# Reshaping a helical binder for an iron chaperone

The surface this binder covers, on an iron chaperone from Terrimonas ferruginea, is a small sheet bordered by loops and a helix rich in arginine and lysine. The binder, 67 residues long, lays its second helix across the sheet and its first beside a tyrosine-bearing loop.

Target sequence: MAFTSIDAYIASCAAEHKEGLEQMRQIIRKAAPGAEEVISYAMPTFRLNDRNLIHFAANKNHIGLYPGPGVIEEFAAETTAYNGSKGSIHFPYDKALPKTLITRMVKAGIRRNEERAAKRAKK

Starting binder: MEEEEEKLKELFEEFLRELEEALEKIRKNGNSEDDLAEFFEDAFPGAAYALEKFEEFLEELKKRKKR

Predicted complex (target, then binder):
Amino acid sequence: MAFTSIDAYIASCAAEHKEGLEQMRQIIRKAAPGAEEVISYAMPTFRLNDRNLIHFAANKNHIGLYPGPGVIEEFAAETTAYNGSKGSIHFPYDKALPKTLITRMVKAGIRRNEERAAKRAKK
Amino acid sequence: MEEEEEKLKELFEEFLRELEEALEKIRKNGNSEDDLAEFFEDAFPGAAYALEKFEEFLEELKKRKKR
Repeated sequence: MAFTSIDAYIASCAAEHKEGLEQMRQIIRKAAPGAEEVISYAMPTFRLNDRNLIHFAANKNHIGLYPGPGVIEEFAAETTAYNGSKGSIHFPYDKALPKTLITRMVKAGIRRNEERAAKRAKK
Repeated sequence: MEEEEEKLKELFEEFLRELEEALEKIRKNGNSEDDLAEFFEDAFPGAAYALEKFEEFLEELKKRKKR
């Protein structure tokens, strides 16, 4: 069944994972107060300026963060301690979330999102 | 197993829809670097997630073969 909200998504997750998922949601929400919560690609998603800003997911062994390829590249040196891919960073459920690092990645995503929105407006 | 397979199909189908829409904009509006950049930033996270789910699926199959 497809979820229609981040609340419903987290409610469906294993009880032991809900606190970490809610913490991730709150970190992003605080860093991006203008962003809208939606579900996209079956993931909790924040949107800004009619575009996806950042996603996260409850994976089997970790919380996955998907901040966009530009942000991943920008923070590559600072995220070497984490597993991931060219599109993701993985935060194990049994370790505290790096609140400051995640906040900085969200703010970098906002900057990139706003730059693209400004380009669209000058047309 | 069938539920995970269906979820995997849905993820790739969503990505392909985004790709098709982006390509259609390029055909209608001419080549635009901005349209491709928007597609890349907007849709690549979904593709990354779908590939990770595919990898998990493949690893489960490998474990089953070793048995």

All structures and binding effects here are computed and would need testing in the laboratory. Each mutant is made from the reference, the best design so far, and replaces it only when predicted to bind better.

## Around the target's Tyr41 loop

Binder Leu11 rests on target Tyr41, and Lys53 hydrogen-bonds to target Asn59. Where does a mutant with Leu11 to Phe and Lys53 to Leu land relative to the reference?

Prediction: On par. Phe11 meets target Ala42, while Leu53 has no steady partner. Binder Phe15 takes over at Tyr41 and Glu18 bonds to target Ser40, perhaps offsetting the losses.

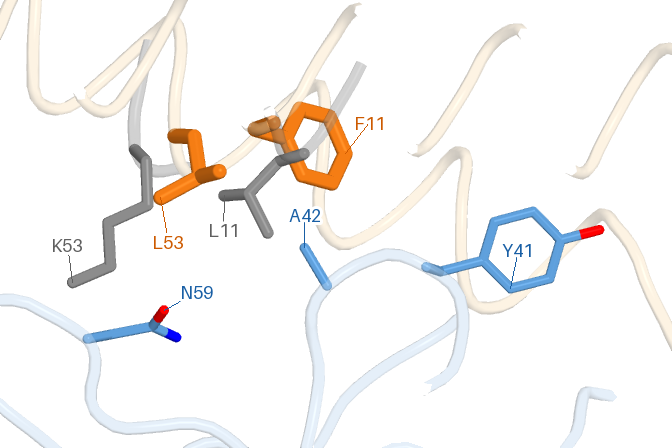
Leu11 to Phe and Lys53 to Leu near target Tyr41, Ala42 and Asn59, with old side chains gray, new ones orange and target residues blue. These views use one predicted model apiece and draw its polar contacts as dashes; the description keeps to bonds found in a majority of the models.

Binder Asp42 hydrogen-bonds to the backbone of target Asn52. Is Asp42 to His a good idea for binding?

Prediction: Neither good nor bad. His42 keeps that bond and lies against target Arg51 and Asn52, so a negative charge seems dispensable here.

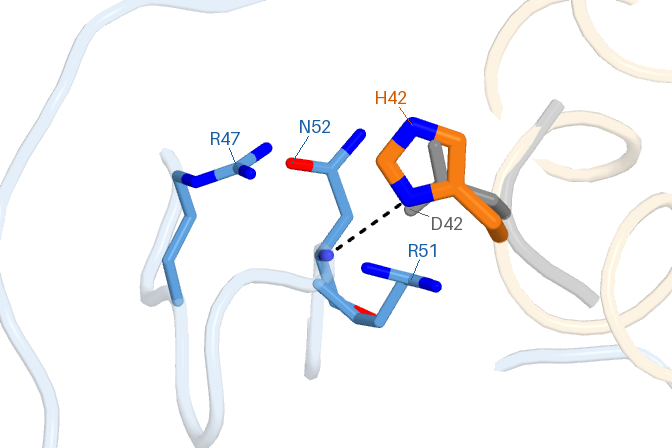
Asp42 to His near target Arg47, Arg51 and Asn52.

Binder Leu11 and Glu14 both touch target Tyr41, and Glu14 bonds to its backbone. Do Leu11 to Phe and Glu14 to Asp strengthen or weaken binding?

Prediction: It stays about the same. Phe11 reaches target Ala42, and the shorter Asp14 loses its hold. Binder Phe15 and Glu18 again engage the loop, which apparently accepts several arrangements.

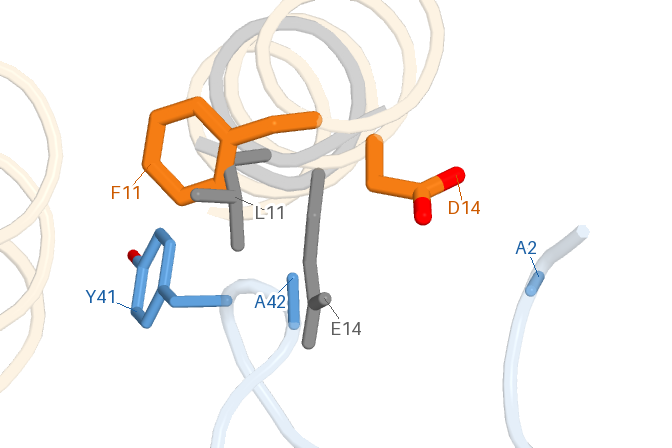
Leu11 to Phe and Glu14 to Asp near target Ala2, Tyr41 and Ala42.

## Along the central sheet

Binder Phe44 covers target Pro69, Lys86 and Gly87, while Glu56 grazes target Asn59. Where do Phe44 to Lys and Glu56 to Pro leave the design?

Prediction: Below the reference. Lys44 retains only Pro69, and Pro56 has no lasting contact. Lost aromatic packing or a proline-strained helix could each be responsible.

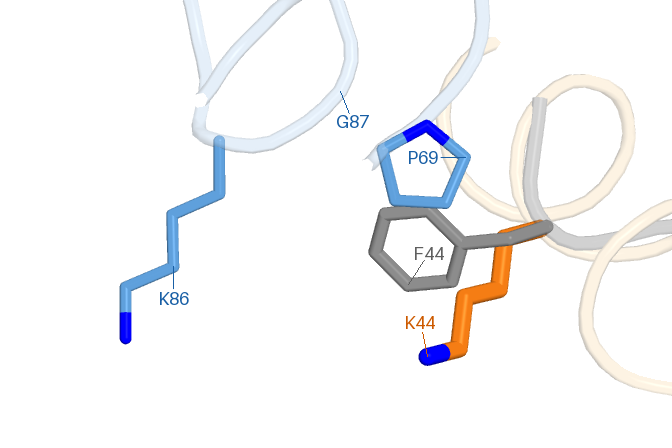
Phe44 to Lys near target Pro69, Lys86 and Gly87.

With binder Glu56 only brushing target Asn59, is Glu56 to Gln worth making?

Prediction: Binding holds steady. Gln56 finds no stable partner, suggesting that this charge contributes little.

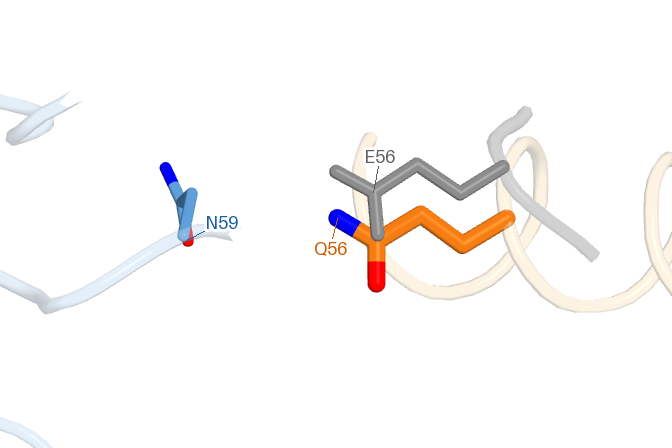
Glu56 to Gln near target Asn59.

Binder Glu18 skims target Tyr41, and Ala48 sits against target Gly87. Do Glu18 to Tyr and Ala48 to Gln tighten or loosen binding?

Prediction: They loosen it. Tyr18 lies on Tyr41, while Gln48 keeps Gly87, touches target Tyr66 and bonds to target Ser85. These added contacts do not explain the decline, though crowding is possible.

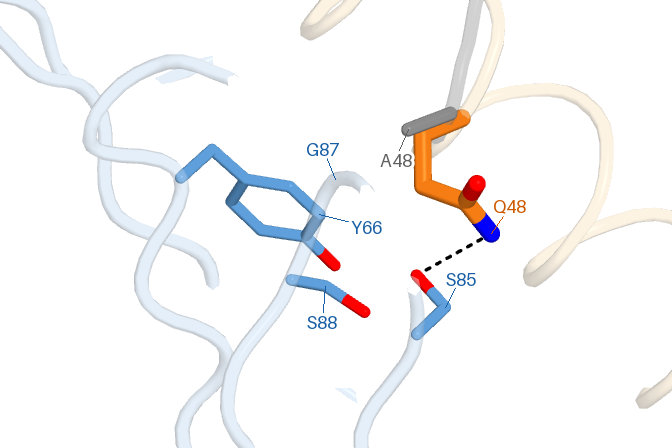
Ala48 to Gln near target Tyr66, Ser85, Gly87 and Ser88.

Binder Tyr49 nestles among target Met43, Ala57 and Tyr66. How does Tyr49 to Trp compare with the reference?

Prediction: It falls below. Trp49 keeps those neighbours, adds target Ala42 and bonds to target Asn59, but binder Leu11 leaves target Tyr41. The larger ring may disturb how the helices sit.

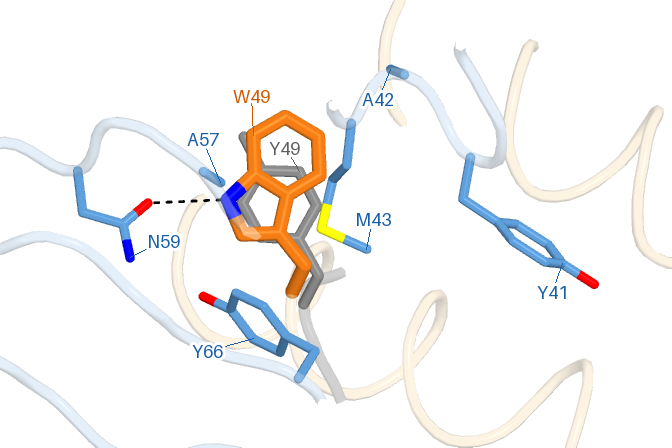
Tyr49 to Trp near target Met43, Ala57, Asn59 and Tyr66.

Binder Gly46 is only just in reach of target Tyr41, and Glu60 forms a salt bridge with target Lys60. Are Gly46 to Tyr and Glu60 to Gln a good idea?

Prediction: No, binding drops. Tyr46 presses on Tyr41, which loses its contact with binder Leu11 and its bond to Glu14. Gln60 cannot keep the salt bridge, so either substitution could be costly.

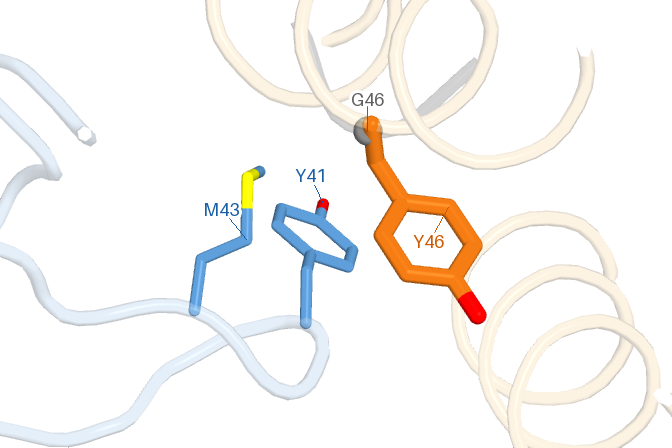
Gly46 to Tyr near target Tyr41 and Met43.

## The arginine patch and nearby sheet

Binder Glu38 forms salt bridges with target Arg51 and Arg120. Does Glu38 to Gly strengthen or weaken binding?

Prediction: It weakens it. Gly38 loses both bridges, although binder Asp42 now pairs with Arg51. The patch probably needs an acid at 38, and glycine also tends to destabilize helices.

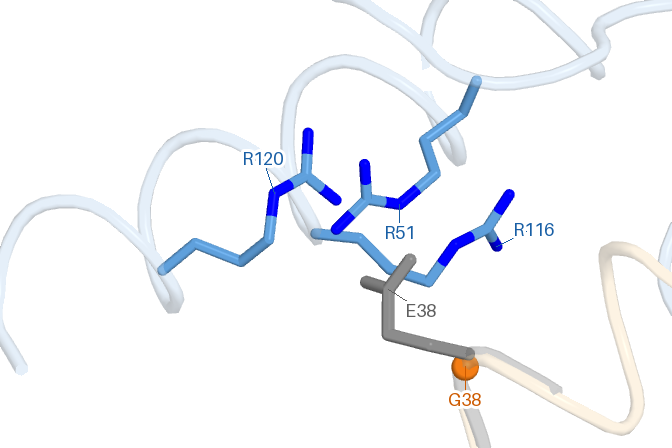
Glu38 to Gly near target Arg51, Arg116 and Arg120.

Binder Glu38 holds those two arginines, and Tyr49 contacts target Met43, Ala57 and Tyr66. Where does Glu38 to Asp with Tyr49 to Phe land?

Prediction: Level with the reference. Asp38 pairs with target Arg116 and Arg120, and Phe49 keeps the tyrosine's neighbours. The substitutions could be individually neutral or could cancel.

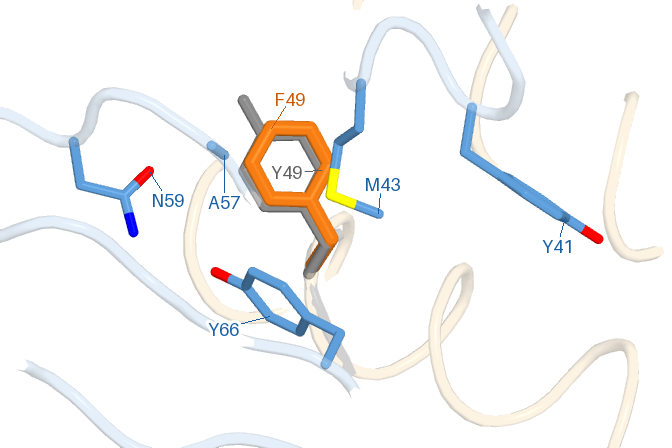
Tyr49 to Phe near target Met43, Ala57 and Tyr66.

Binder Glu41 touches target Pro69 and Arg116, and Pro45 rests on target His55. Do Glu41 to His and Pro45 to Arg help?

Prediction: They make little difference. His41 keeps only Pro69. Arg45 lies on target His55 and Gly68 and bonds to the backbone of target Asn52 and Leu53, possibly compensating.

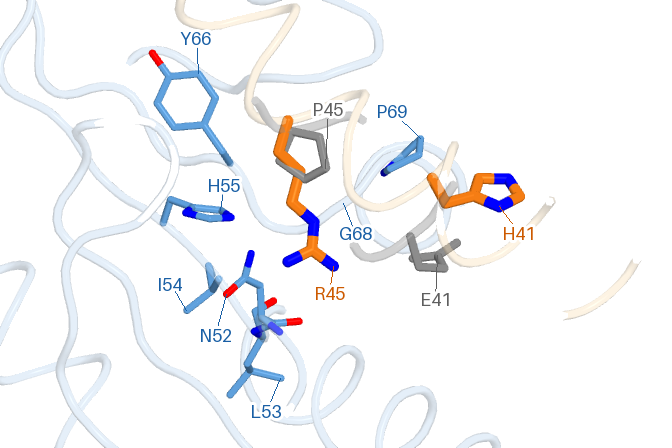
Pro45 to Arg and Glu41 to His near target Asn52, Leu53, His55, Gly68 and Pro69.

Binder Glu38 bridges target Arg51 and Arg120. Does Glu38 to Asp alone strengthen or weaken binding?

Prediction: It strengthens it, and this mutant becomes the reference. Asp38 pairs with target Arg51, Arg116 and Arg120 together, so the shorter chain seems to centre its charge better. In hindsight, Phe49 may have masked this gain.

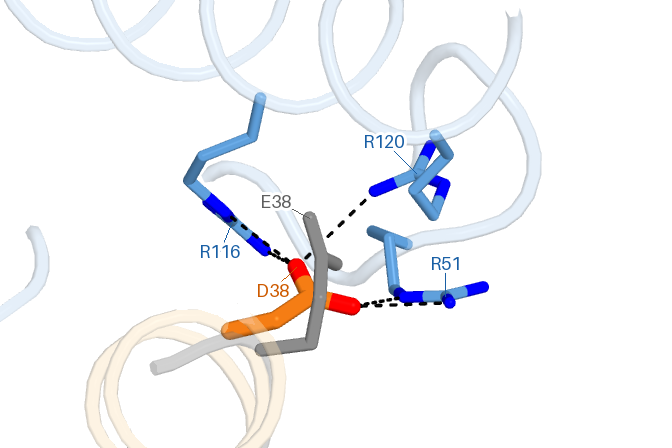
Glu38 to Asp near target Arg51, Arg116 and Arg120.

Binder Pro45 now touches target His55 and Pro69, with Ala48 against target Gly87. Where do Pro45 to Thr and Ala48 to Arg place the design?

Prediction: Below the reference. Thr45 meets target His55 and Tyr66, and Arg48 meets target Ser85 and Gly87. Both mutants that enlarge position 48 decline, hinting at limited room, but neither isolates it.

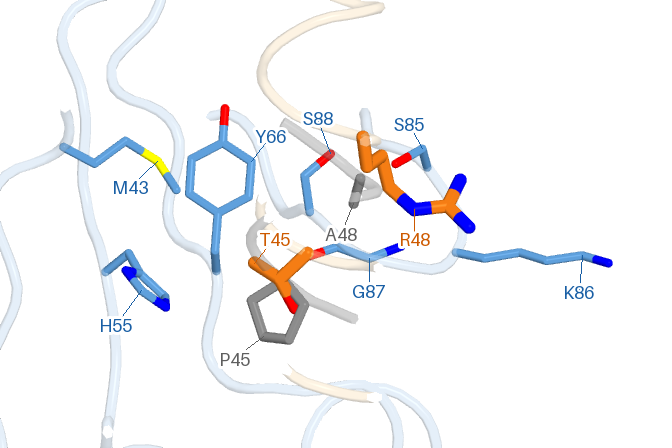
Pro45 to Thr and Ala48 to Arg near target His55, Tyr66, Ser85 and Gly87.

Binder Leu11 leans on target Tyr41, and Pro45 on target His55 and Pro69. Are Leu11 to Ala and Pro45 to Ser good for binding?

Prediction: Yes, affinity rises, and both enter the reference. Ala11 has no steady contact, and Ser45 only brushes the sheet. Binder Glu10 and Glu14 settle on target Ala42, while Lys25 no longer sits near the like-charged target Arg51. Smaller side chains may let the helices seat better, though neither substitution can claim the gain alone.

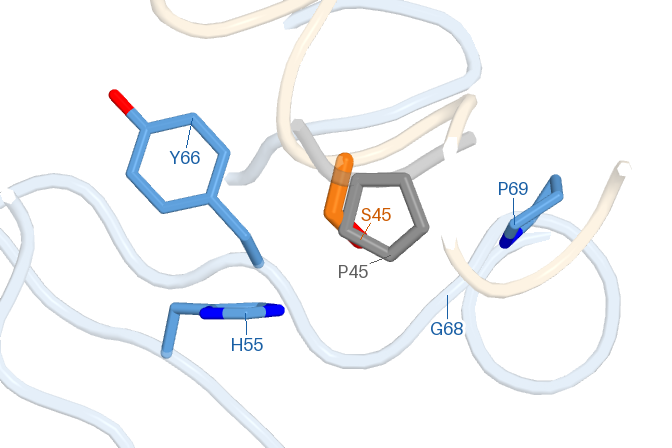
Pro45 to Ser near target His55, Tyr66, Gly68 and Pro69.

## The rim of the interface

Binder Glu10 touches target Ala42, and Glu52 hydrogen-bonds to target Tyr66, Ser88 and His90. Do Glu10 to Trp and Glu52 to Lys raise or lower affinity?

Prediction: Neither, to any clear degree. Trp10 spreads over a largely nonpolar target patch including Phe3, Tyr9 and Ile39, while Lys52 loses the hydrogen bonds. A gain may be cancelling a loss.

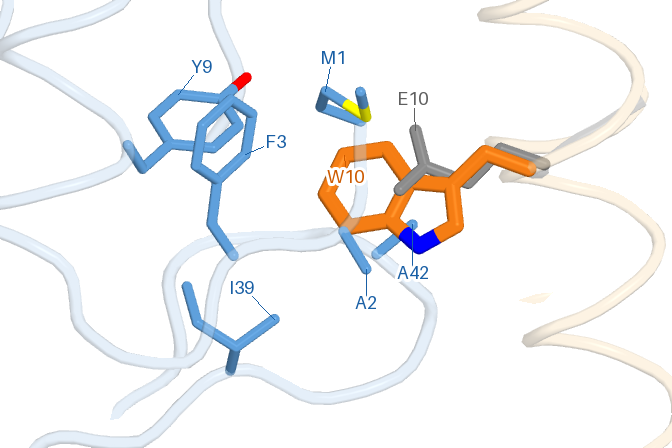
Glu10 to Trp near target Met1, Phe3, Tyr9, Ile39 and Ala42.

Binder Phe15 and Glu18 both contact target Tyr41, and Glu18 bonds to target Ser40. Where do Phe15 to Gln and Glu18 to Pro land?

Prediction: Far below the reference. Gln15 scarcely reaches the loop, Pro18 touches Tyr41 without bonding to Ser40, and binder Glu10 and Glu14 lose their packing. Removing a ring while inserting a proline plausibly unseats the first helix.

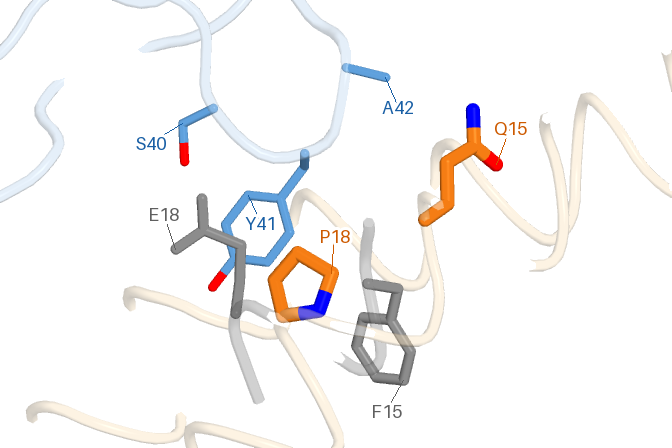
Phe15 to Gln and Glu18 to Pro near target Ser40, Tyr41 and Ala42.

Binder Asp34 grazes target Lys119, while Asp42 touches and bonds to target Tyr41 and Asn52. Are Asp34 to Glu and Asp42 to Asn a good idea?

Prediction: Yes, binding improves, and both are kept. Glu34 lies along target Arg116, Lys119 and Arg120 and forms a salt bridge with target Lys123. Asn42 simply rests on Asn52. The longer acid's reach is a plausible cause, but it is not tested separately.

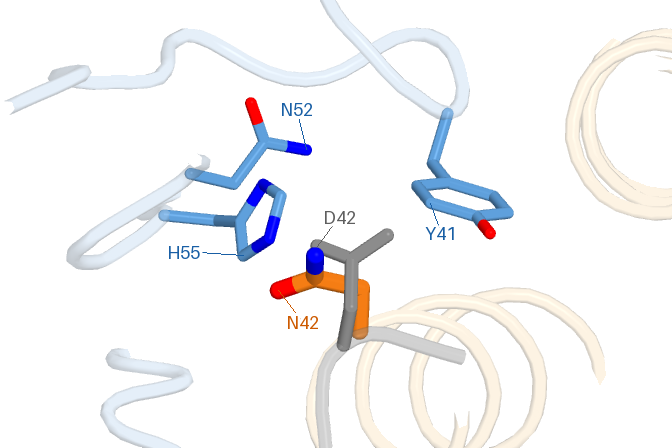
Asp42 to Asn near target Tyr41, Asn52 and His55.

## What this surface wants

That mutant is the best design overall, carrying Ala11, Glu34, Asp38, Asn42 and Ser45. It is predicted to bind far better than the start, with a confidently modelled interface.

Final binder: MEEEEEKLKEAFEEFLRELEEALEKIRKNGNSEEDLADFFENAFSGAAYALEKFEEFLEELKKRKKR

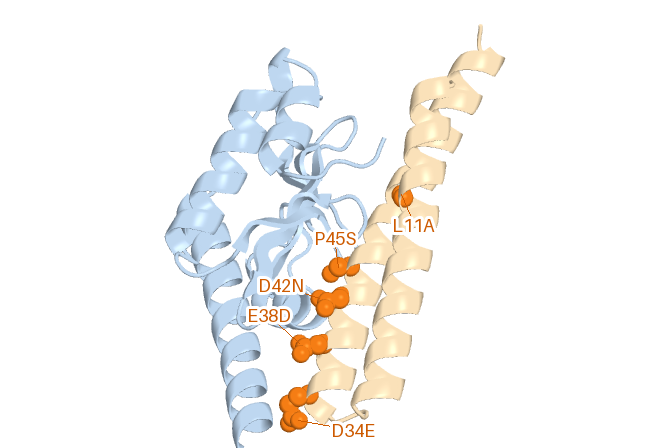
The final complex, with the target pale blue, the binder pale orange and the side chains that differ from the start as orange spheres.

The predictions favor acids facing the target's basic patch, most clearly Asp38 among Arg51, Arg116 and Arg120, with Glu34 reaching toward Lys123. Along the second helix, they favor keeping Phe44 over target Pro69 and Gly87, Tyr49 against target Met43, Ala57 and Tyr66, and probably Glu52 for hydrogen bonding. On the first helix, Phe15 and Glu18 hold target Tyr41 and Ser40. Small residues at binder positions 11 and 45 do well together, and position 42 needs no charge.

The predictions disfavor glycine at 38 and tryptophan at 49. Less certainly, because the evidence comes from paired substitutions, they also disfavor bulk at 46 or 48 and new prolines within either helix.